# A nanobody against a Lactobacillales DUF6877 protein

Target, a DUF6877 domain-containing protein: MQIQERISEAASHIPGNIALVVLTDVDKRISDWKASGGKDEDSYMEQQARYVEHVADVFKQKHSN

Starting nanobody: QVQLQESGGGLVQAGGSLRLSCAASGTFFVLLSAGWYRQAPGKERELVAGINSDGSTNYADSVKGRFTISRDNAKNTVYLQMNSLKPEDTAVYYCAVRVVRLGGKVGLYRYWGQGTQVTVSS

The two are predicted to dock like this:
């Protein structure tokens, strides 16, 4: 699964207002990484996917009211 | 769905200028980062210029001082002003964006334009 697909799958479990904030931050991190010469296959990209997955896990374990 | 419409390419003499436009359309999305890439025949696609959601920019060394990327958030449009064009700038130019989709399946999505030919004659 490509990194962006992982991010999007995880974000589908996050409330929309929170997802916008998280994904805006992820987009900036990815853009800055690439601007400095970073590549899609680097561990930094993996870390971004894991970050979004950890946020999603919080909401999977708690029910929204 | 988000769709991109590129325009502004064409044939120009060396030293001339062109302005490329890339308009994003669709429903329930937020345009985040965008960039222009180019690919000349037999070459790999390369990033030419990027612009983040906060307006910060980056450029390939080969175009610094000649090209300017900008955005109009009200129109969801990204521009590339290309000045002092050289024959080596000849390529197909592609707009690429990342967006957050807020309708349907929420997520971070990347879209590419169809490409527009820029040809710089000597």
């Amino acid at each position: 699964m490509q990194i962006q697909e992982r991010i999007s799958e995880a974000a589908s479990h996050i409330p929309g207002n929170i997802a916008l904030v998280v994904l805006t931050d992820v987009d900036k991190r990815i853009s800055d990484w690439k601007a400095s010469g970073g590549k899609d296959e680097d561990s930094y990209m993996e870390q971004q996917a894991r970050y979004v997955e950890h946020v999603a896990d919080v909401f999977k374990q708690k029910h929204s009211n | 769905q988000v769709q991109l419409q590129e325009s502004g390419g064409g044939l120009v003499q060396a030293g001339g200028s062109l302005r490329l436009s890339c308009a994003a359309s669709g429903t329930f999305f937020v345009l985040l980062s965008a960039g222009w890439y180019r690919q000349a025949p037999g070459k790999e696609r390369e990033l030419v210029a990027g612009i983040n959601s906060d307006g910060s920019t980056n450029y390939a060394d080969s175009v610094k001082g000649r090209f300017t990327i900008s955005r109009d958030n009200a129109k969801n449009t990204v521009y590339l002003q290309m000045n002092s064009l050289k024959p080596e700038d000849t390529a197909v130019y592609y707009c690429a964006v990342r967006v957050v989709r807020l309708g349907g399946k929420v997520g971070l999505y990347r879209y590419w334009g169809q490409g527009t030919q820029v040809t710089v004659s000597s």

The site was a mostly helical surface of the target, with nonpolar residues such as Ile7, Ala11, Ala19, Leu20 and Leu23 alongside polar ones such as Gln4, Ser8, Asp27, Lys28 and Asp32. All structures and binding effects described here were computed, not measured.

Residues were numbered sequentially along each chain, without an antibody numbering scheme, and every mutation was in the nanobody. Each design was built on and compared with the current lead, at first the starting nanobody, which had no reliably modelled placement on the target.

## CDR3 and its neighbouring loops

With methionine in place of Val100 and isoleucine in place of Gly107, predicted affinity stayed about level. Both mutations added nonpolar bulk to CDR3, but the binding mode remained unresolved, and neither was kept.

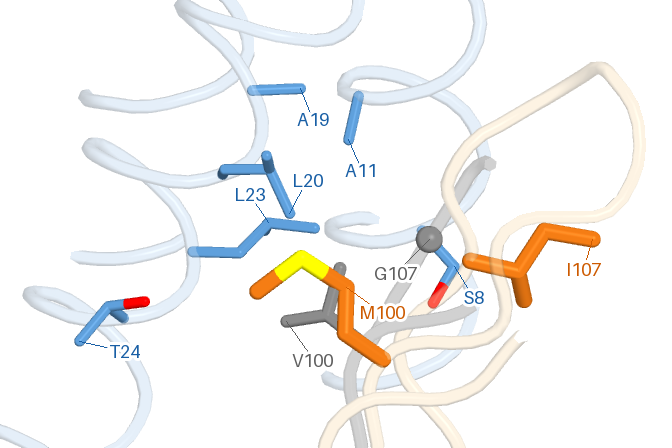
Met100 and Ile107 with target Ser8, Leu20 and Leu23, showing old side chains in gray, new ones in orange and target residues in blue. These views use one predicted model apiece and draw its polar contacts as dashes; the text goes by what most predictions agree on, which may be fewer bonds.

Leucine in place of Val100 loosened the modelled grip on the target. Leucine is a carbon longer and branches farther from the backbone, but no dependable contacts were available to explain the loss.

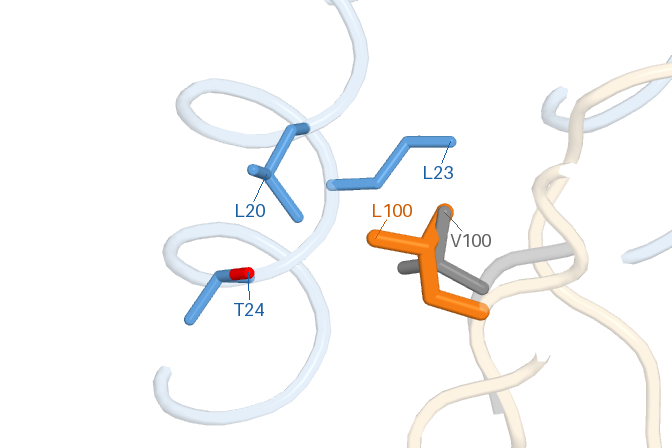
Leucine in place of Val100, with target Leu20, Leu23 and Thr24.

The design with tryptophan in place of Leu32 was predicted to bind less strongly. This put a large aromatic ring in CDR1, though the uncertain placement left open whether crowding was the cause.

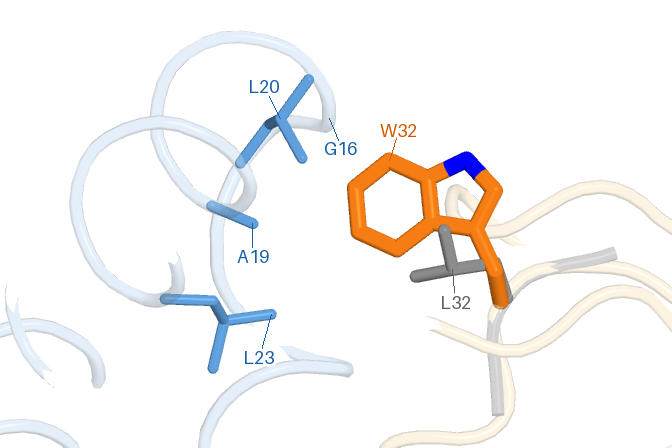
Tryptophan in place of Leu32, with the old binder overlaid on the new pose and target Gly16, Ala19, Leu20 and Leu23 drawn.

Asparagine in place of Ser56, with aspartate in place of Leu108, was computed to be affinity-reducing. CDR2 gained an amide and CDR3 traded a hydrophobic side chain for a negative charge. Their effects could not be separated.

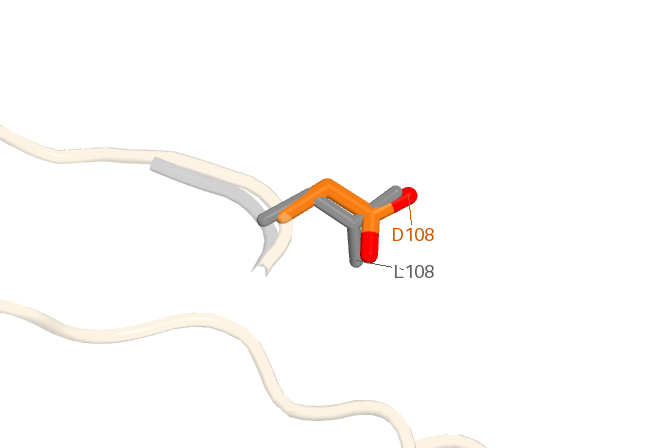
Aspartate in place of Leu108, with the old binder overlaid on the new pose and no target residue near enough to draw.

With tyrosine in place of Arg98 and leucine in place of Val106, the nanobody was expected to bind less tightly. CDR3 lost a positive charge and gained nonpolar surface, without settling on the target.

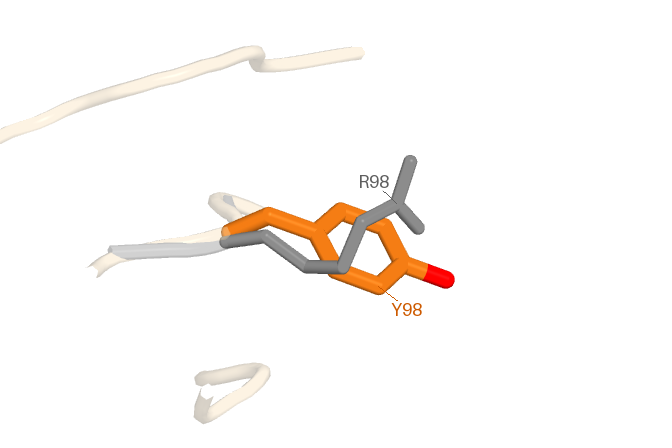
Tyrosine in place of Arg98, with the old binder overlaid on the new pose and no target residue within drawing range.

For isoleucine in place of Ser56 and leucine in place of Arg98, predicted affinity went down. Both mutations removed side-chain hydrogen bonding, but the model was too uncertain to identify any lost partner.

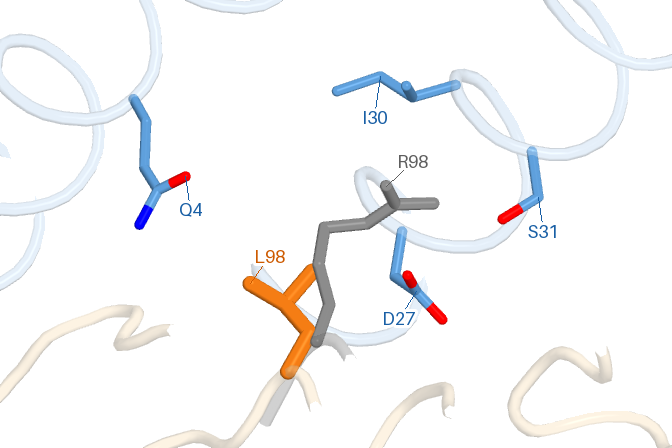
Leucine in place of Arg98, with target Gln4, Asp27, Ile30 and Ser31.

Valine in place of Leu32, with histidine in place of Val100, weakened the modelled hold. A shorter CDR1 side chain and a polar ring in CDR3 produced no interpretable interface.

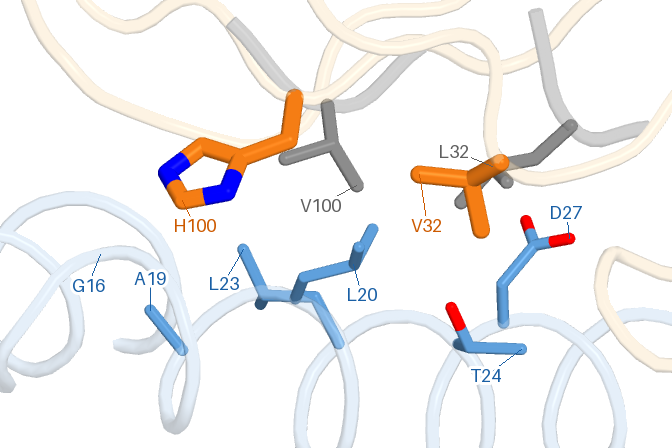
Val32 and His100, with target Leu20, Leu23, Thr24 and Asp27.

The design with alanine in place of Leu108 probably bound less strongly, according to the prediction. This lone truncation suggested that bulk at 108 was useful, although no trustworthy contacts showed why.

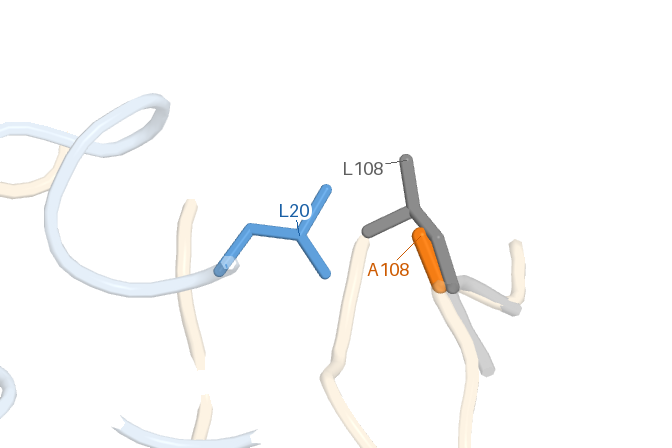
Alanine in place of Leu108, with the old binder overlaid on the new pose and target Leu20 drawn.

Isoleucine in place of both Val100 and Leu108 lowered computed affinity. These conservative mutations preserved hydrophobicity while changing shape, and the placement stayed ambiguous.

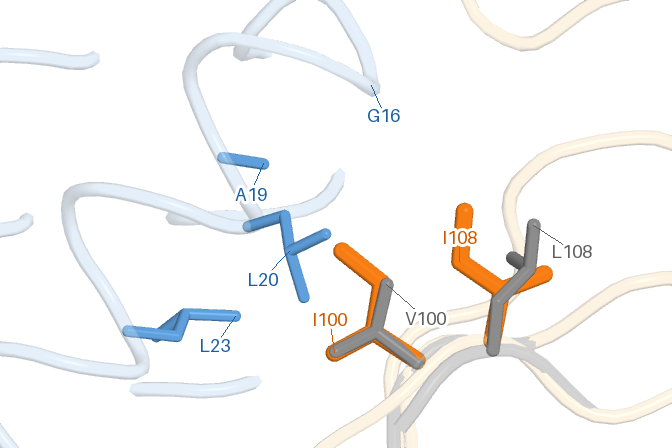
Ile100 and Ile108, with the old binder overlaid on the new pose and target Ala19, Leu20 and Leu23 drawn.

With alanine in place of Leu32 and tyrosine in place of Arg98, the nanobody was expected to bind about as tightly as the current lead. Contacts could now be read: Ala32 rested against target Asp27, and Tyr98 hydrogen-bonded to target Lys34. They brought no clear predicted gain, so the starting nanobody remained the current lead.

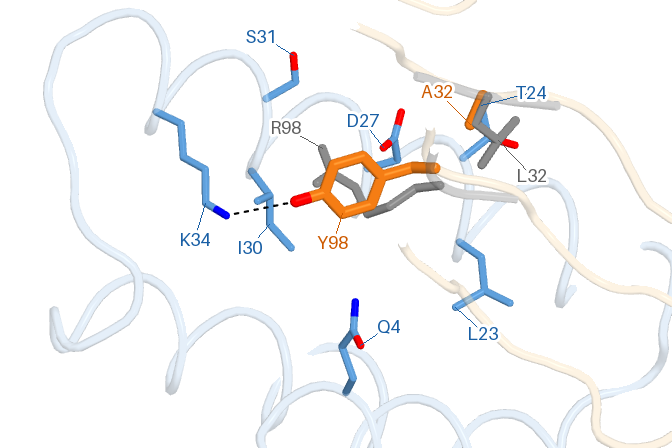
Tyr98 and Ala32, with target Thr24, Asp27, Ser31 and Lys34.

For arginine in place of Leu108 and glycine in place of Arg110, predicted affinity fell. The pair moved a positive charge along CDR3 and probably made the loop more flexible, but no reliable binding mode emerged.

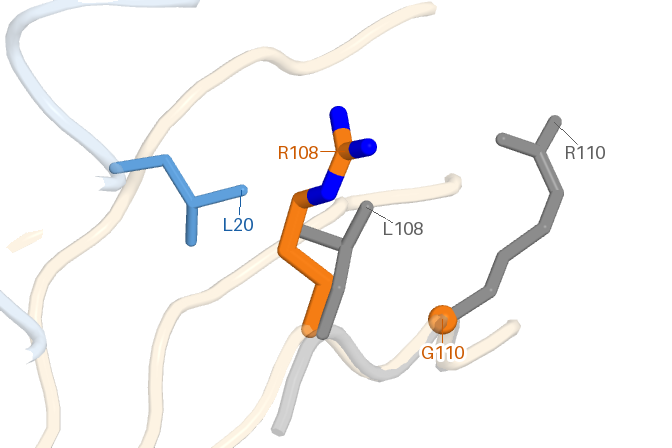
Arg108 and Gly110, with the old binder overlaid on the new pose and target Leu20 drawn.

## CDR1 and CDR2

Serine in place of Phe28, with glycine in place of Asp54, greatly tightened the modelled grip. The nanobody now had a defined placement, yet neither new residue touched the target consistently, so direct contacts did not explain the gain. Removing an aromatic ring or a negative charge, or freeing the CDR2 backbone, may have helped indirectly. Both mutations were carried forward in the new lead.

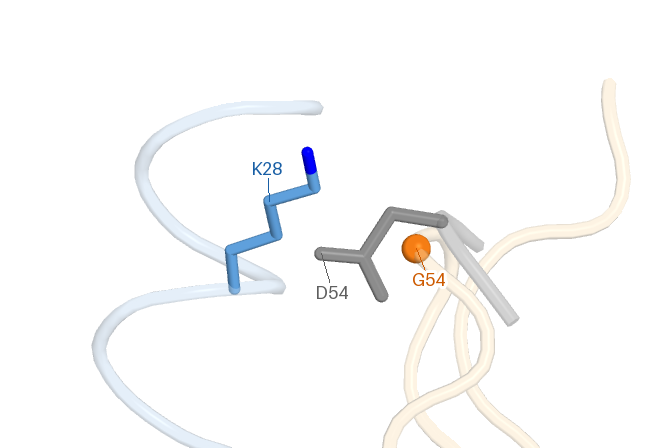
Glycine in place of Asp54, with target Lys28.

## CDR3 and the target's first two helical stretches

The design with threonine in place of Arg98 was predicted to bind far less strongly. Arg98 had formed a salt bridge with target Asp27 and a hydrogen bond to target Ser31, whereas threonine merely lay against Asp27. The lost polar bonds apparently outweighed any relief from ending the close approach of binder Arg98 and Arg110 to the like-charged target Lys34. Arginine was retained.

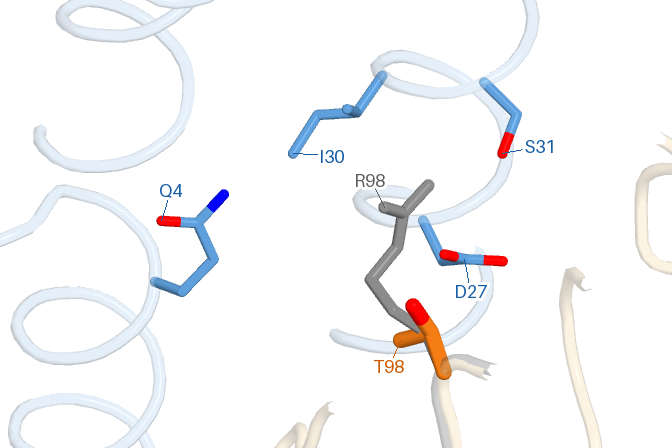
Threonine in place of Arg98, with target Gln4, Asp27, Ile30 and Ser31.

Asparagine in place of Arg98, with leucine in place of Tyr109, was computed to be affinity-enhancing. Asn98 also gave up the salt bridge and the Ser31 bond, but unlike threonine it hydrogen-bonded to target Asp27. The repulsive pairings with target Lys34 again disappeared, and binder Leu102 lost its packing against target Leu20. Position 109 stayed peripheral, grazing target Gln4 instead of Ser8.

A neutral amide may have satisfied Asp27 without repelling Lys34, though neither mutation was tested alone. The pair entered the current lead.

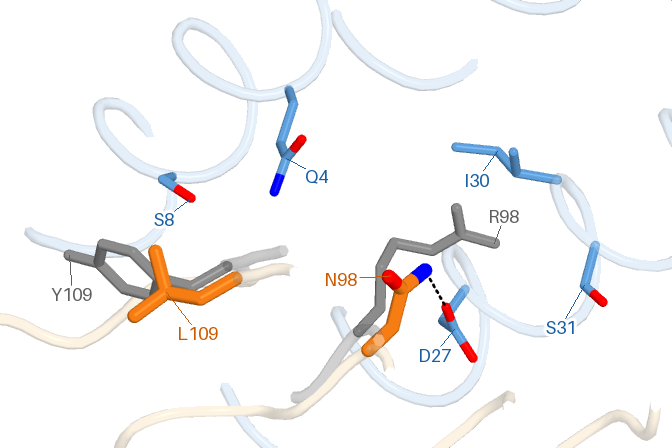
Asn98 and Leu109, with target Gln4, Ser8, Asp27 and Ser31.

With tyrosine in place of Leu108, the nanobody was expected to bind much more tightly. Leucine had packed against target Ile7 and Leu23, with backbone hydrogen bonds to target Gln4 and Ser8. Tyrosine kept that packing and the Ser8 bond, lost the Gln4 bond, and extended its packing to Gln4, Ser8 and Asp27. It also hydrogen-bonded to Asp27. A ring tipped with a hydroxyl seemed well suited to this nonpolar patch with an acidic edge.

Elsewhere, binder Asn98 gained a hydrogen bond to target Gln4, while binder Leu102 and Val106 gained contact with target Gly16 and Ala11, respectively. A salt bridge from binder Lys105 to target Glu9 was lost. This design became the current lead.

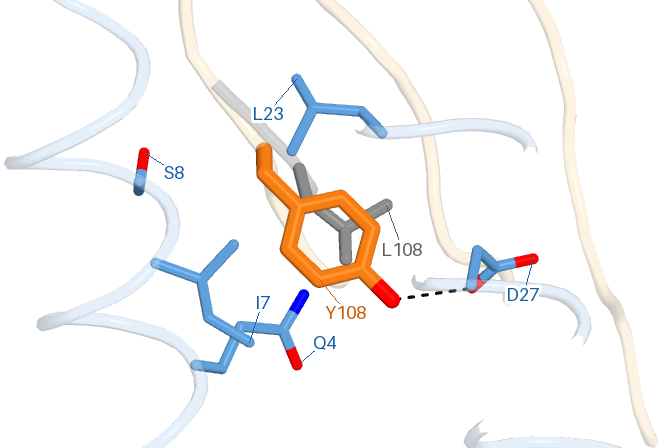
Tyrosine in place of Leu108, with target Gln4, Ile7, Ser8, Leu23 and Asp27.

## The Lys28 and Ser8 sides of the site

For tyrosine in place of Asn52 and glutamine in place of Gly107, predicted affinity dropped. In CDR2, Tyr52 preserved asparagine's packing against target Lys28 and its hydrogen bond to target Asp32, and added contact with target Ser31. Gly107 had brushed target Ser8 and Leu23, while Gln107 brushed only Ser8. These small changes did not explain the loss, though replacing glycine may have strained CDR3. Neither mutation was kept.

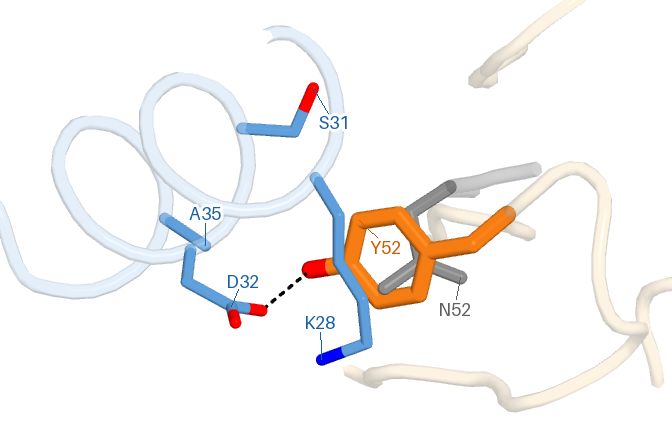
Tyrosine in place of Asn52, with target Lys28, Ser31, Asp32 and Ala35.

## What the target wants from a binder

The best design carried Ser28, Gly54, Asn98, Tyr108 and Leu109. It had a confidently modelled interface and was predicted to bind far better than the starting nanobody.

Final nanobody: QVQLQESGGGLVQAGGSLRLSCAASGTSFVLLSAGWYRQAPGKERELVAGINSGGSTNYADSVKGRFTISRDNAKNTVYLQMNSLKPEDTAVYYCAVNVVRLGGKVGYLRYWGQGTQVTVSS

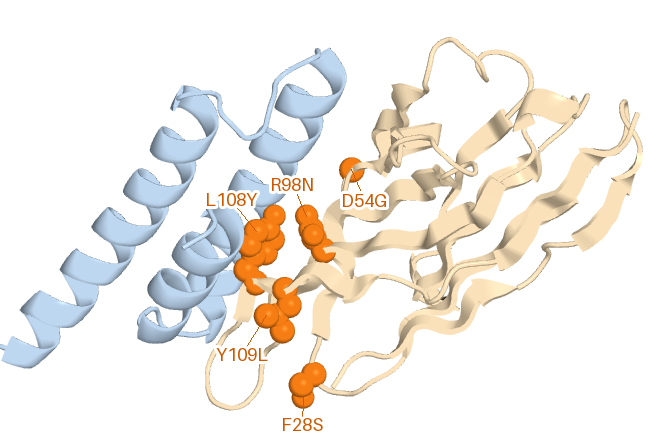
The final complex, with the target in pale blue, the binder in pale orange and side chains that differ from the start as orange spheres.

The predictions favored hydrogen-bond donors around target Asp27, supplied by binder Ser33, Asn98 and Tyr108. Position 108 suited an aromatic ring that could cover target Ile7 and Leu23 while reaching Asp27 with a hydroxyl. Position 98 appeared to suit a neutral amide linking target Gln4 and Asp27.

Aliphatic side chains covered the neighbouring surface: binder Val30 and Val100 on target Leu20, Val100 also on Leu23, Leu32 on Thr24 and Asp27, Leu102 on Gly16, and Val106 on Ala11 and Ala19. In CDR2, Asn52 provided a polar partner for target Asp32. Serine at 28 and glycine at 54 were favored as a pair, despite making no steady contact.

The predictions argued most clearly against a residue at 98 that gave up the polar bond to Asp27, and against pairing Tyr52 with Gln107. More tentatively, they discouraged positive charge near target Lys34 and, in the poorly placed starting nanobody, tryptophan at 32, leucine at 100 and alanine at 108.